Designing a nanobody against an Acinetobacter extracytoplasmic protein

The target is an extracytoplasmic (lipo)protein of the NF045616 family from Acinetobacter, possibly one domain of it.

Target sequence: MKIYFLTILSSFFVLSIGCAQPINHELKIGIKNSDHLCLFTENSKTYLDETNSFLVFISEIQVQGGYIHIYSREYKNRKFPINEKDCIPIPLSAIKFNTPYSINLETNKNFTTDICVNNTENKIKVEYLVAGKLNCS

Starting nanobody: QVKLEESGGGLVQAGRSLRLSCAASEHLDSLSRVGWFRQAPGKERESVAVIYVGYGYASYADSVKGRFTISRDNAKKTLYLQMNSLKPEDTAVYYCAALERGRPKFDSWGQGTQVTVSS

Predicted complex (target, then binder):
């Protein structure tokens, strides 16, 4: 289980240790047109609230486990990306290769995954990071 | 279910400021989203300013950006809306609302506080 703190805000985040606190849901990441990440949830139970909006944010994972927020964008009145065909495209120019990121899509739930993007032999690949891993392979 | 109670509404001249407060029965950090909505006579209710609690991101309606500021005091379980440079078009009943974690929609609403902006 991956346990992370968001530390950029004055909000308190209670660390869940074996309690019934909700676990973040898995976010799926594809590659679109060799130049975009493609974010989707594969979760049909996801809801948009009355604002009809959701937030995407990306943080760089630090060697000591902290985060630096590098990207955020709110989407209003946009079809929620349950399926890959409806995904949110994020240009690869927003991130660095071989750098670990936490990618988050927040609505009434948080969908997250930790990744690196590698460019080896001119082929773009997404590496999913297992819980606790702070670096790319 | 969180209980919410607004205060601070009233009659105010255009160009002046007003601050709304919303007292909550639970800590705001336990919510997924919390914010302010308004409904003017004859219009649909609209979001004004809403926080994504997990990230701490404040979202504003285009009509209020740069004039209104949402904030919170977690220790007091209180949400605020600072409304500057008020216009007659800001006249509405203002509601505090919360979306609890795991819920599909905003299910907790205050009873509303009237804001009337005169020219």

The site spans target strands carrying S53, L55, F57, E74 and E106, and loops carrying D49, E50, T51, K76 and N108. Numbering is sequential along each chain, not by antibody convention. All structures and binding effects here are computed, and may be mistaken. Mutations are always in the nanobody, and each mutant is built on and compared with the reference, the best design so far.

What does R33K do in CDR1? It is predicted to be advantageous. Lysine keeps arginine's salt bridge to target D49 and hydrogen bond to T51, while giving up the bond to S53. A slimmer cation may fit this spot better. The mutant becomes the reference.

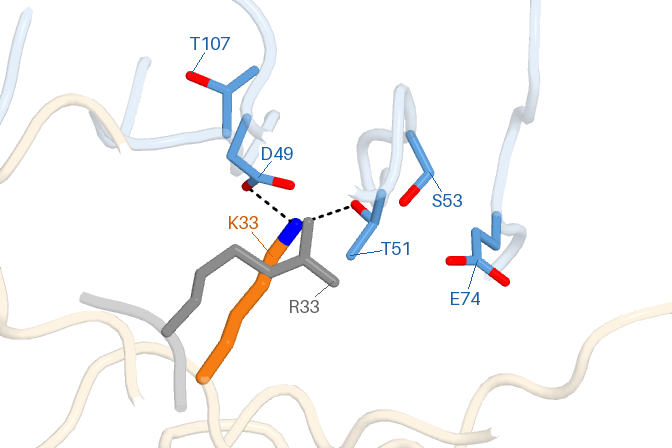
R33K near target D49, T51 and S53, with the old side chain gray, the new one orange and target residues blue. Dashes in these pictures mark polar contacts in a single prediction; the text follows the consensus of the predictions, so the two can differ.

How does Y55A fare in CDR2? It is predicted to be tolerated, with no clear gain, so the reference stays. Alanine still touches target F57 but loses tyrosine's contacts with L55, E106 and N110. New hydrogen bonds from binder S32 and K33 to the target backbone may compensate.

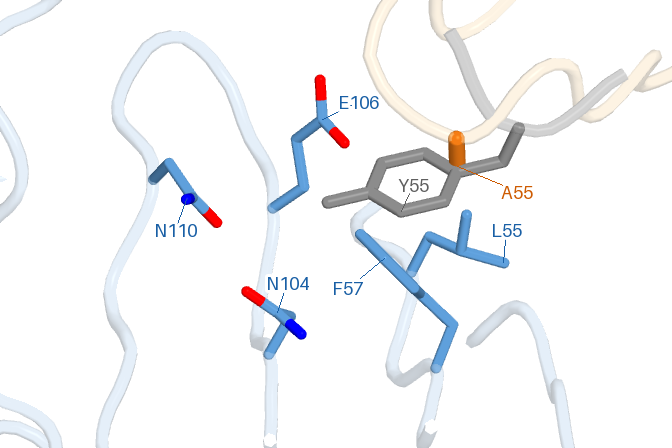
Y55A near target L55, F57, E106 and N110.

What about Y52K, also in CDR2? The prediction is severely damaging, with no reliable binding pose. Tyrosine rests against target F54, L55 and E74 and hydrogen-bonds to S53 and E74. A flexible lysine probably cannot replace that broad ring, even with an acid nearby.

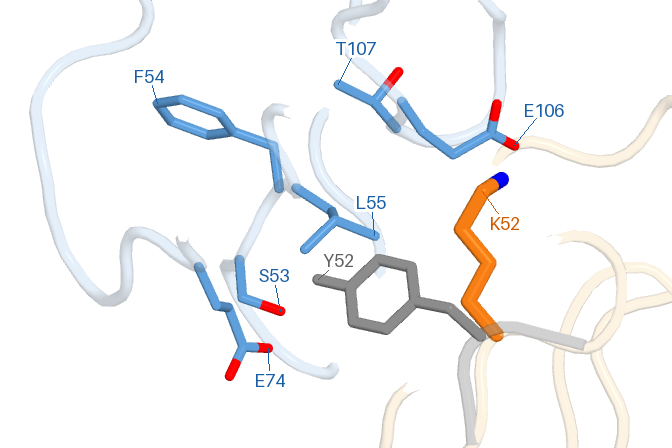
Y52K, overlaid on the earlier pose, near target S53, F54, L55 and E74.

What happens with G54R in the same loop? This mutation is predicted to be advantageous. Glycine makes no stable contact, whereas arginine reaches target E106 and forms a salt bridge, a plausible source of the gain. R54 joins the reference.

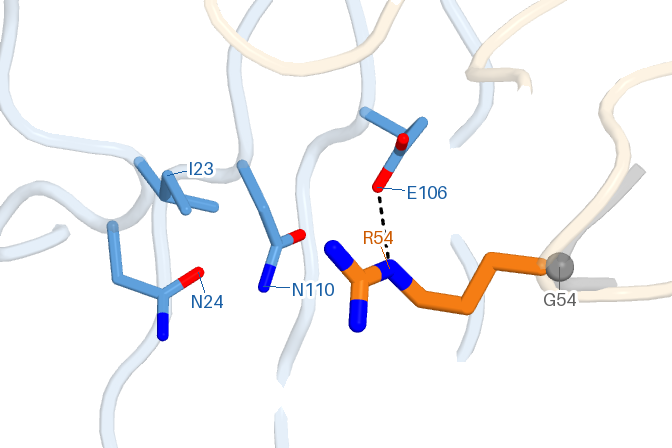
G54R near target E106 and N110.

How does position 33 take K33N? The change is predicted to be strongly damaging, and no convincing pose emerges. Asparagine is short and neutral, so the salt bridge to target D49, which both lysine and arginine make, is probably what it lacks.

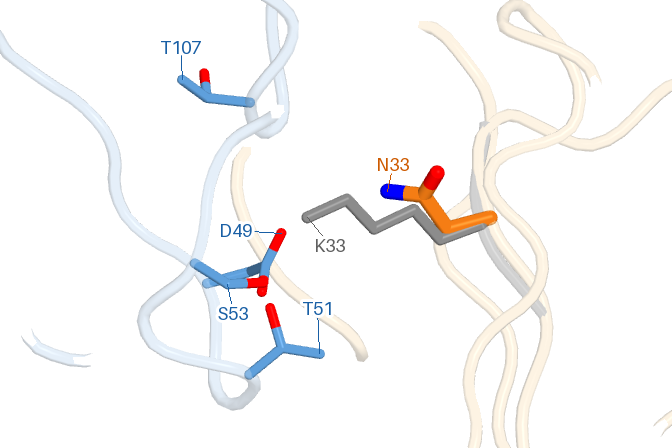
K33N, overlaid on the earlier pose, near target D49 and T51.

What of Y52G/F106Y, spanning CDR2 and CDR3? The pair is predicted to be very damaging and has no dependable pose. Glycine removes the ring lying against target L55, while tyrosine adds a hydroxyl to the ring beside D49, E50 and T51. This mutant alone cannot apportion the blame.

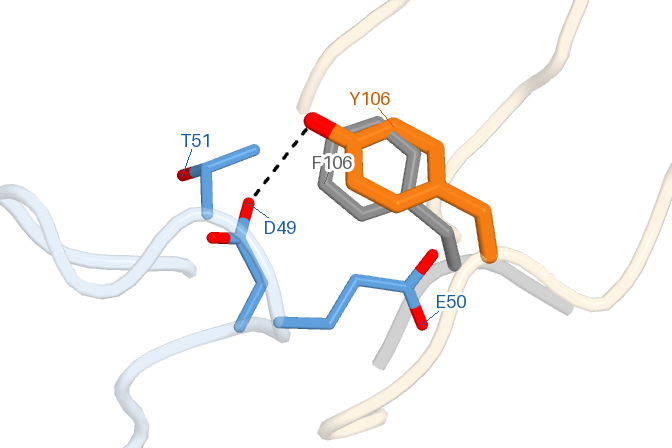
F106Y near target D49, E50 and T51.

What follows from Y57L in CDR2? It is predicted to be severely damaging. Leucine keeps target L55 and reaches F57 but loses E74, and binder Y52 loses its bond to the target F54 backbone. Hydrophobic contact alone seems insufficient.

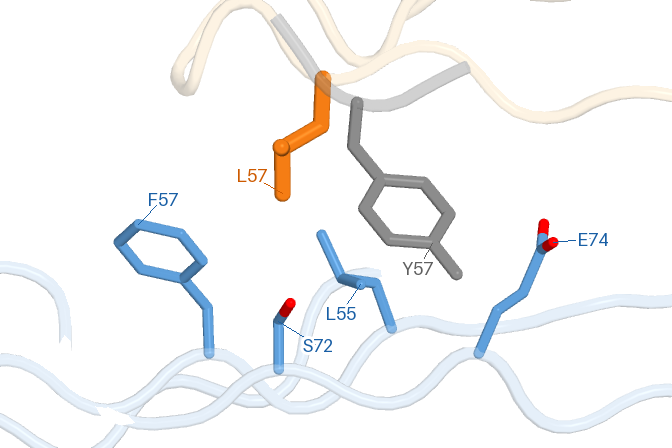
Y57L near target L55, F57 and E74.

And S59K, a little further along? This is predicted to be highly damaging, leaving no trustworthy pose. Serine hydrogen-bonds to target E74. Lysine could in principle pair with that acid, but it may be too long, or be repelled by nearby target K76.

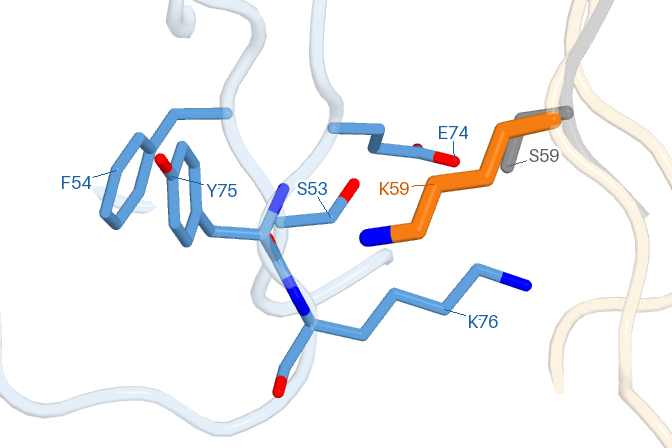
S59K, overlaid on the earlier pose, near target E74 and K76.

How does Y57I compare? It is predicted to be damaging, though less so than leucine. Isoleucine likewise touches target L55 and F57 and abandons E74, which suggests that tyrosine's reach toward the acid matters.

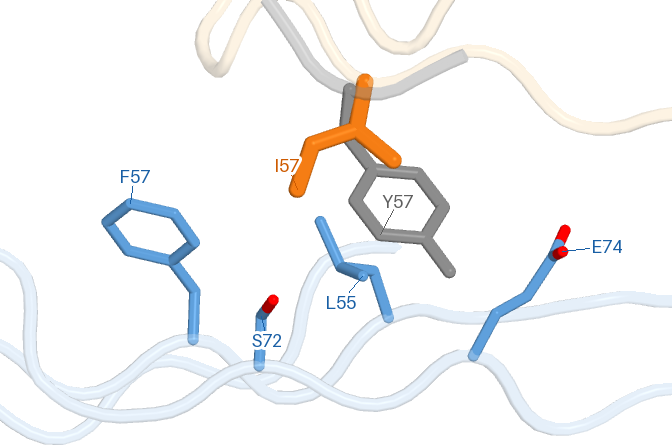
Y57I near target L55, F57 and E74.

What does F106Y do alone? It is predicted to be tolerated, and the reference is unchanged. Tyrosine holds target E50 but loses D49 and T51; binder F37, S47 and V50 also lose contacts there, while binder Y57 gains target S72. This points to Y52G as the main problem in the earlier pair.

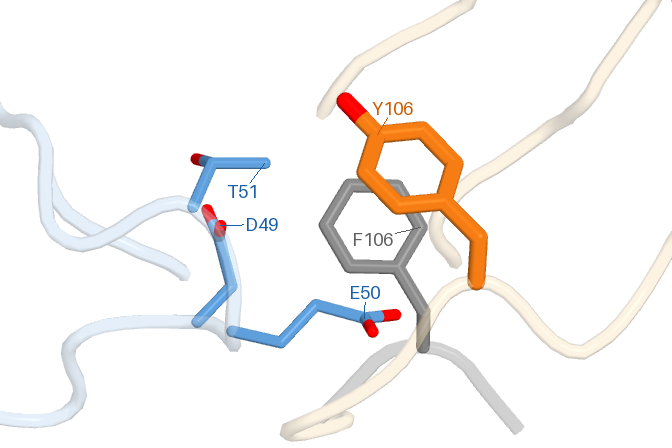
F106Y near target D49, E50 and T51.

What comes of L99R/P104T in CDR3? Together they are predicted to be advantageous. Leucine only leans on target D49 and N108, whereas arginine forms salt bridges with D49 and E106 and bonds to the T107 backbone. Threonine loses position 104's backbone bond to target N108, and binder R54 loses its E106 bridge. Charge pairing is a plausible explanation, but neither mutation is tested alone. Both enter the reference.

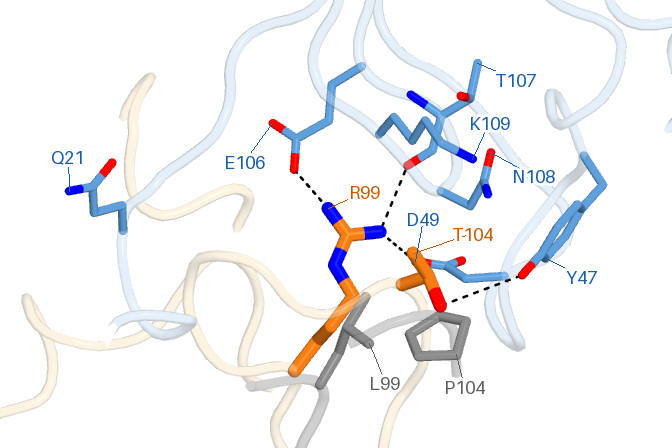
L99R/P104T near target D49, E106, T107 and N108.

What about S32K in CDR1? It is predicted to be damaging. Serine only grazes target E106, and lysine makes a salt bridge to it, while binder Y55 loses its bond to target N104. With binder R99 already on E106, another cation may be redundant or crowded.

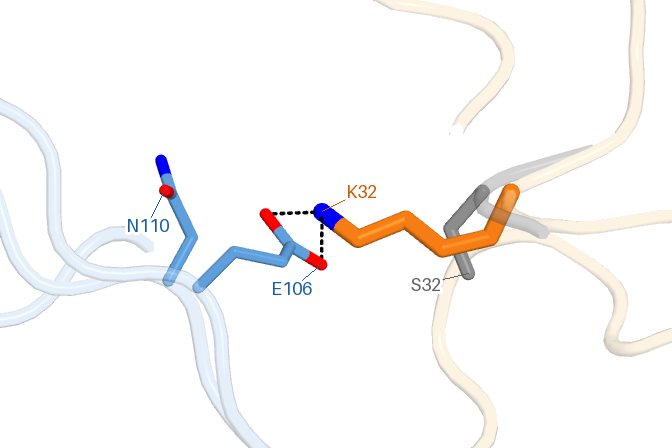
S32K near target E106 and N110.

What does R99E do? The reversal is predicted to be severely damaging, and no reliable pose remains. Glutamate puts negative charge where arginine bridges target D49 and E106, so repulsion is the likely cause.

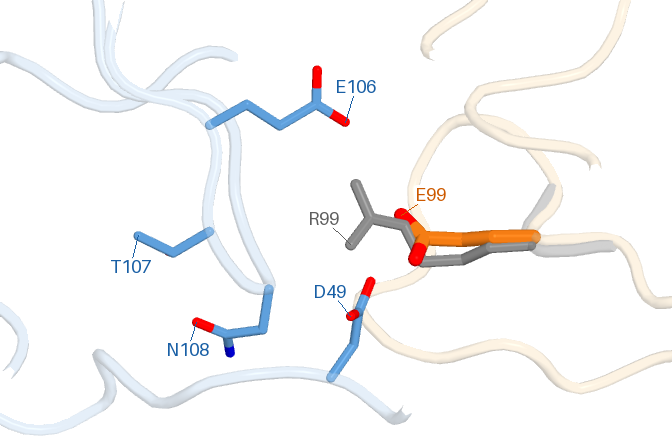
R99E, overlaid on the earlier pose, near target D49 and E106.

How does Y55A fare on the present reference? Here it is predicted to be advantageous, and it is kept. Alanine retains only target F57, surrendering tyrosine's contacts with L55, N104, E106 and N110. Binder R54 now reaches target F57 and N104, and binder Y52 trades its bond to target E74 for one to the S53 backbone. Removing the ring may make room for R54, which is a glycine in the earlier test.

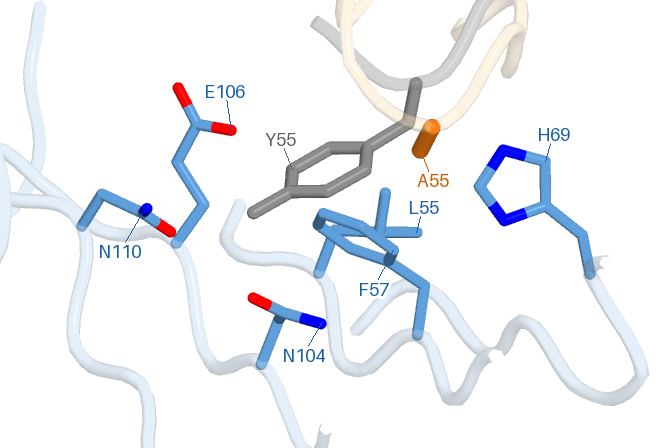
Y55A near target L55, F57, N104 and N110.

What is the effect of S59N/T104S? The combination is predicted to be strongly damaging. Asparagine preserves the bond to target E74, but binder Y60 loses its backbone bond to target K76, and serine at 104 loosens threonine's contact with target N108. Either mutation could be responsible.

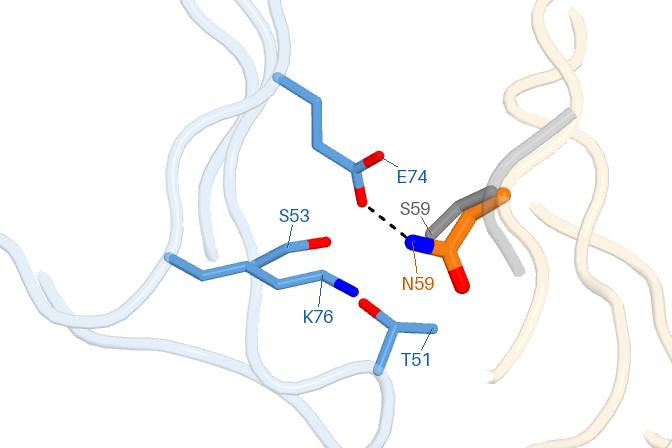
S59N near target E74 and K76.

How about Y57R? It is predicted to be very damaging. Tyrosine in this reference lies against target L55, S72 and E74 and hydrogen-bonds to E74. Arginine keeps L55 but bonds to S72, leaving the acid unpaired despite its own positive charge.

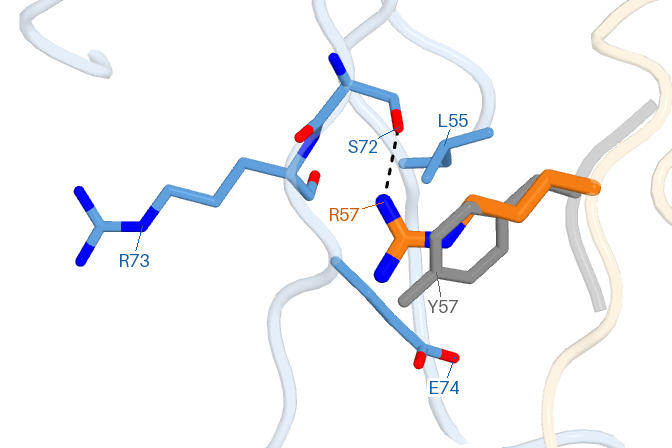
Y57R near target L55, S72 and E74.

And Y57H? Histidine is predicted to be damaging, though less than arginine. Its smaller ring touches target L55 and bonds to S72 but misses E74, even as binder Y52 regains that acid. Every replacement at 57 loses E74, a likely shared weakness.

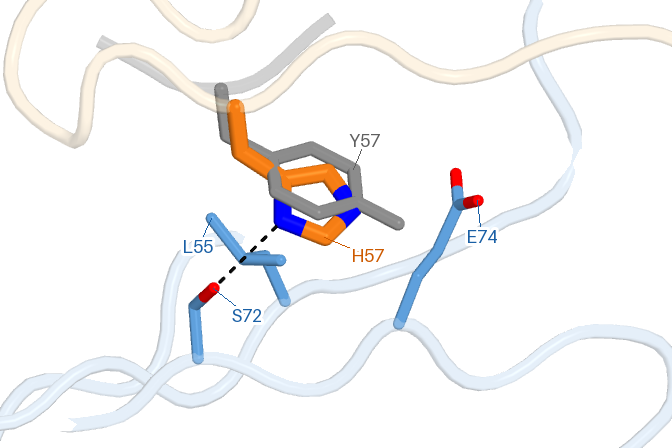
Y57H near target L55, S72 and E74.

What does Y52A/G102R do? The pair is predicted to be severely damaging, with no credible pose. Alanine removes the tyrosine that bonds to target S53 and rests on L55 and E106; arginine replaces a CDR3 glycine that only brushes target I23. The other mutants at 52 make the missing ring a suspect, but G102R is not tested separately.

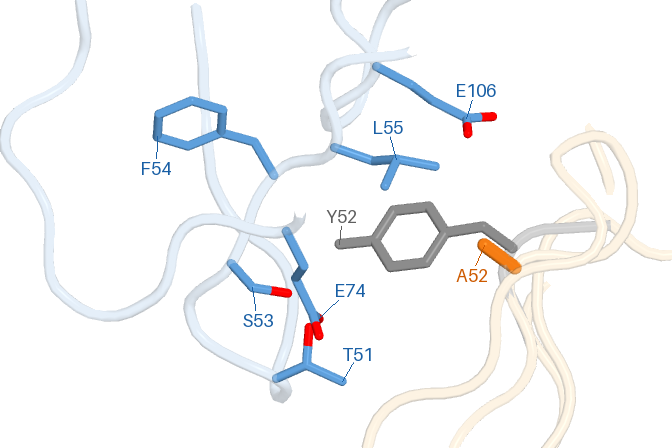
Y52A near target S53, L55 and E106.

The best design overall carries R33K/G54R/Y55A/L99R/P104T. It is predicted to bind far better than the start, with a confidently modelled interface.

Final nanobody: QVKLEESGGGLVQAGRSLRLSCAASEHLDSLSKVGWFRQAPGKERESVAVIYVRAGYASYADSVKGRFTISRDNAKKTLYLQMNSLKPEDTAVYYCAARERGRTKFDSWGQGTQVTVSS

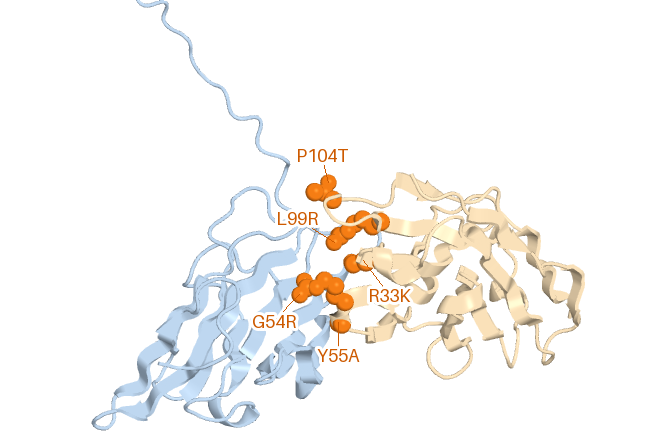
The final complex, with the target pale blue, the nanobody pale orange and side chains that differ from the start as orange spheres.

What, then, does this target want? The predictions favor well-placed cations: binder K33 against target D49, and binder R99 between target D49 and E106. They favor tyrosine at binder 52 and 57, whose rings cover target L55 while polar groups reach S53 and E74. Arginine at binder 54 does best beside a small residue at 55, where it meets target F57, H69, N104 and N110. Serine suits binder 59, facing target E74, and either phenylalanine or tyrosine serves at binder 106, against target E50.

The predictions argue against an acid at 99, a short neutral residue at 33, larger side chains at 59 and replacing the tyrosines at 52 or 57. Nor do they reward positive charge everywhere: cations at 32, 52, 57 and 59 all fare worse, despite the acids nearby.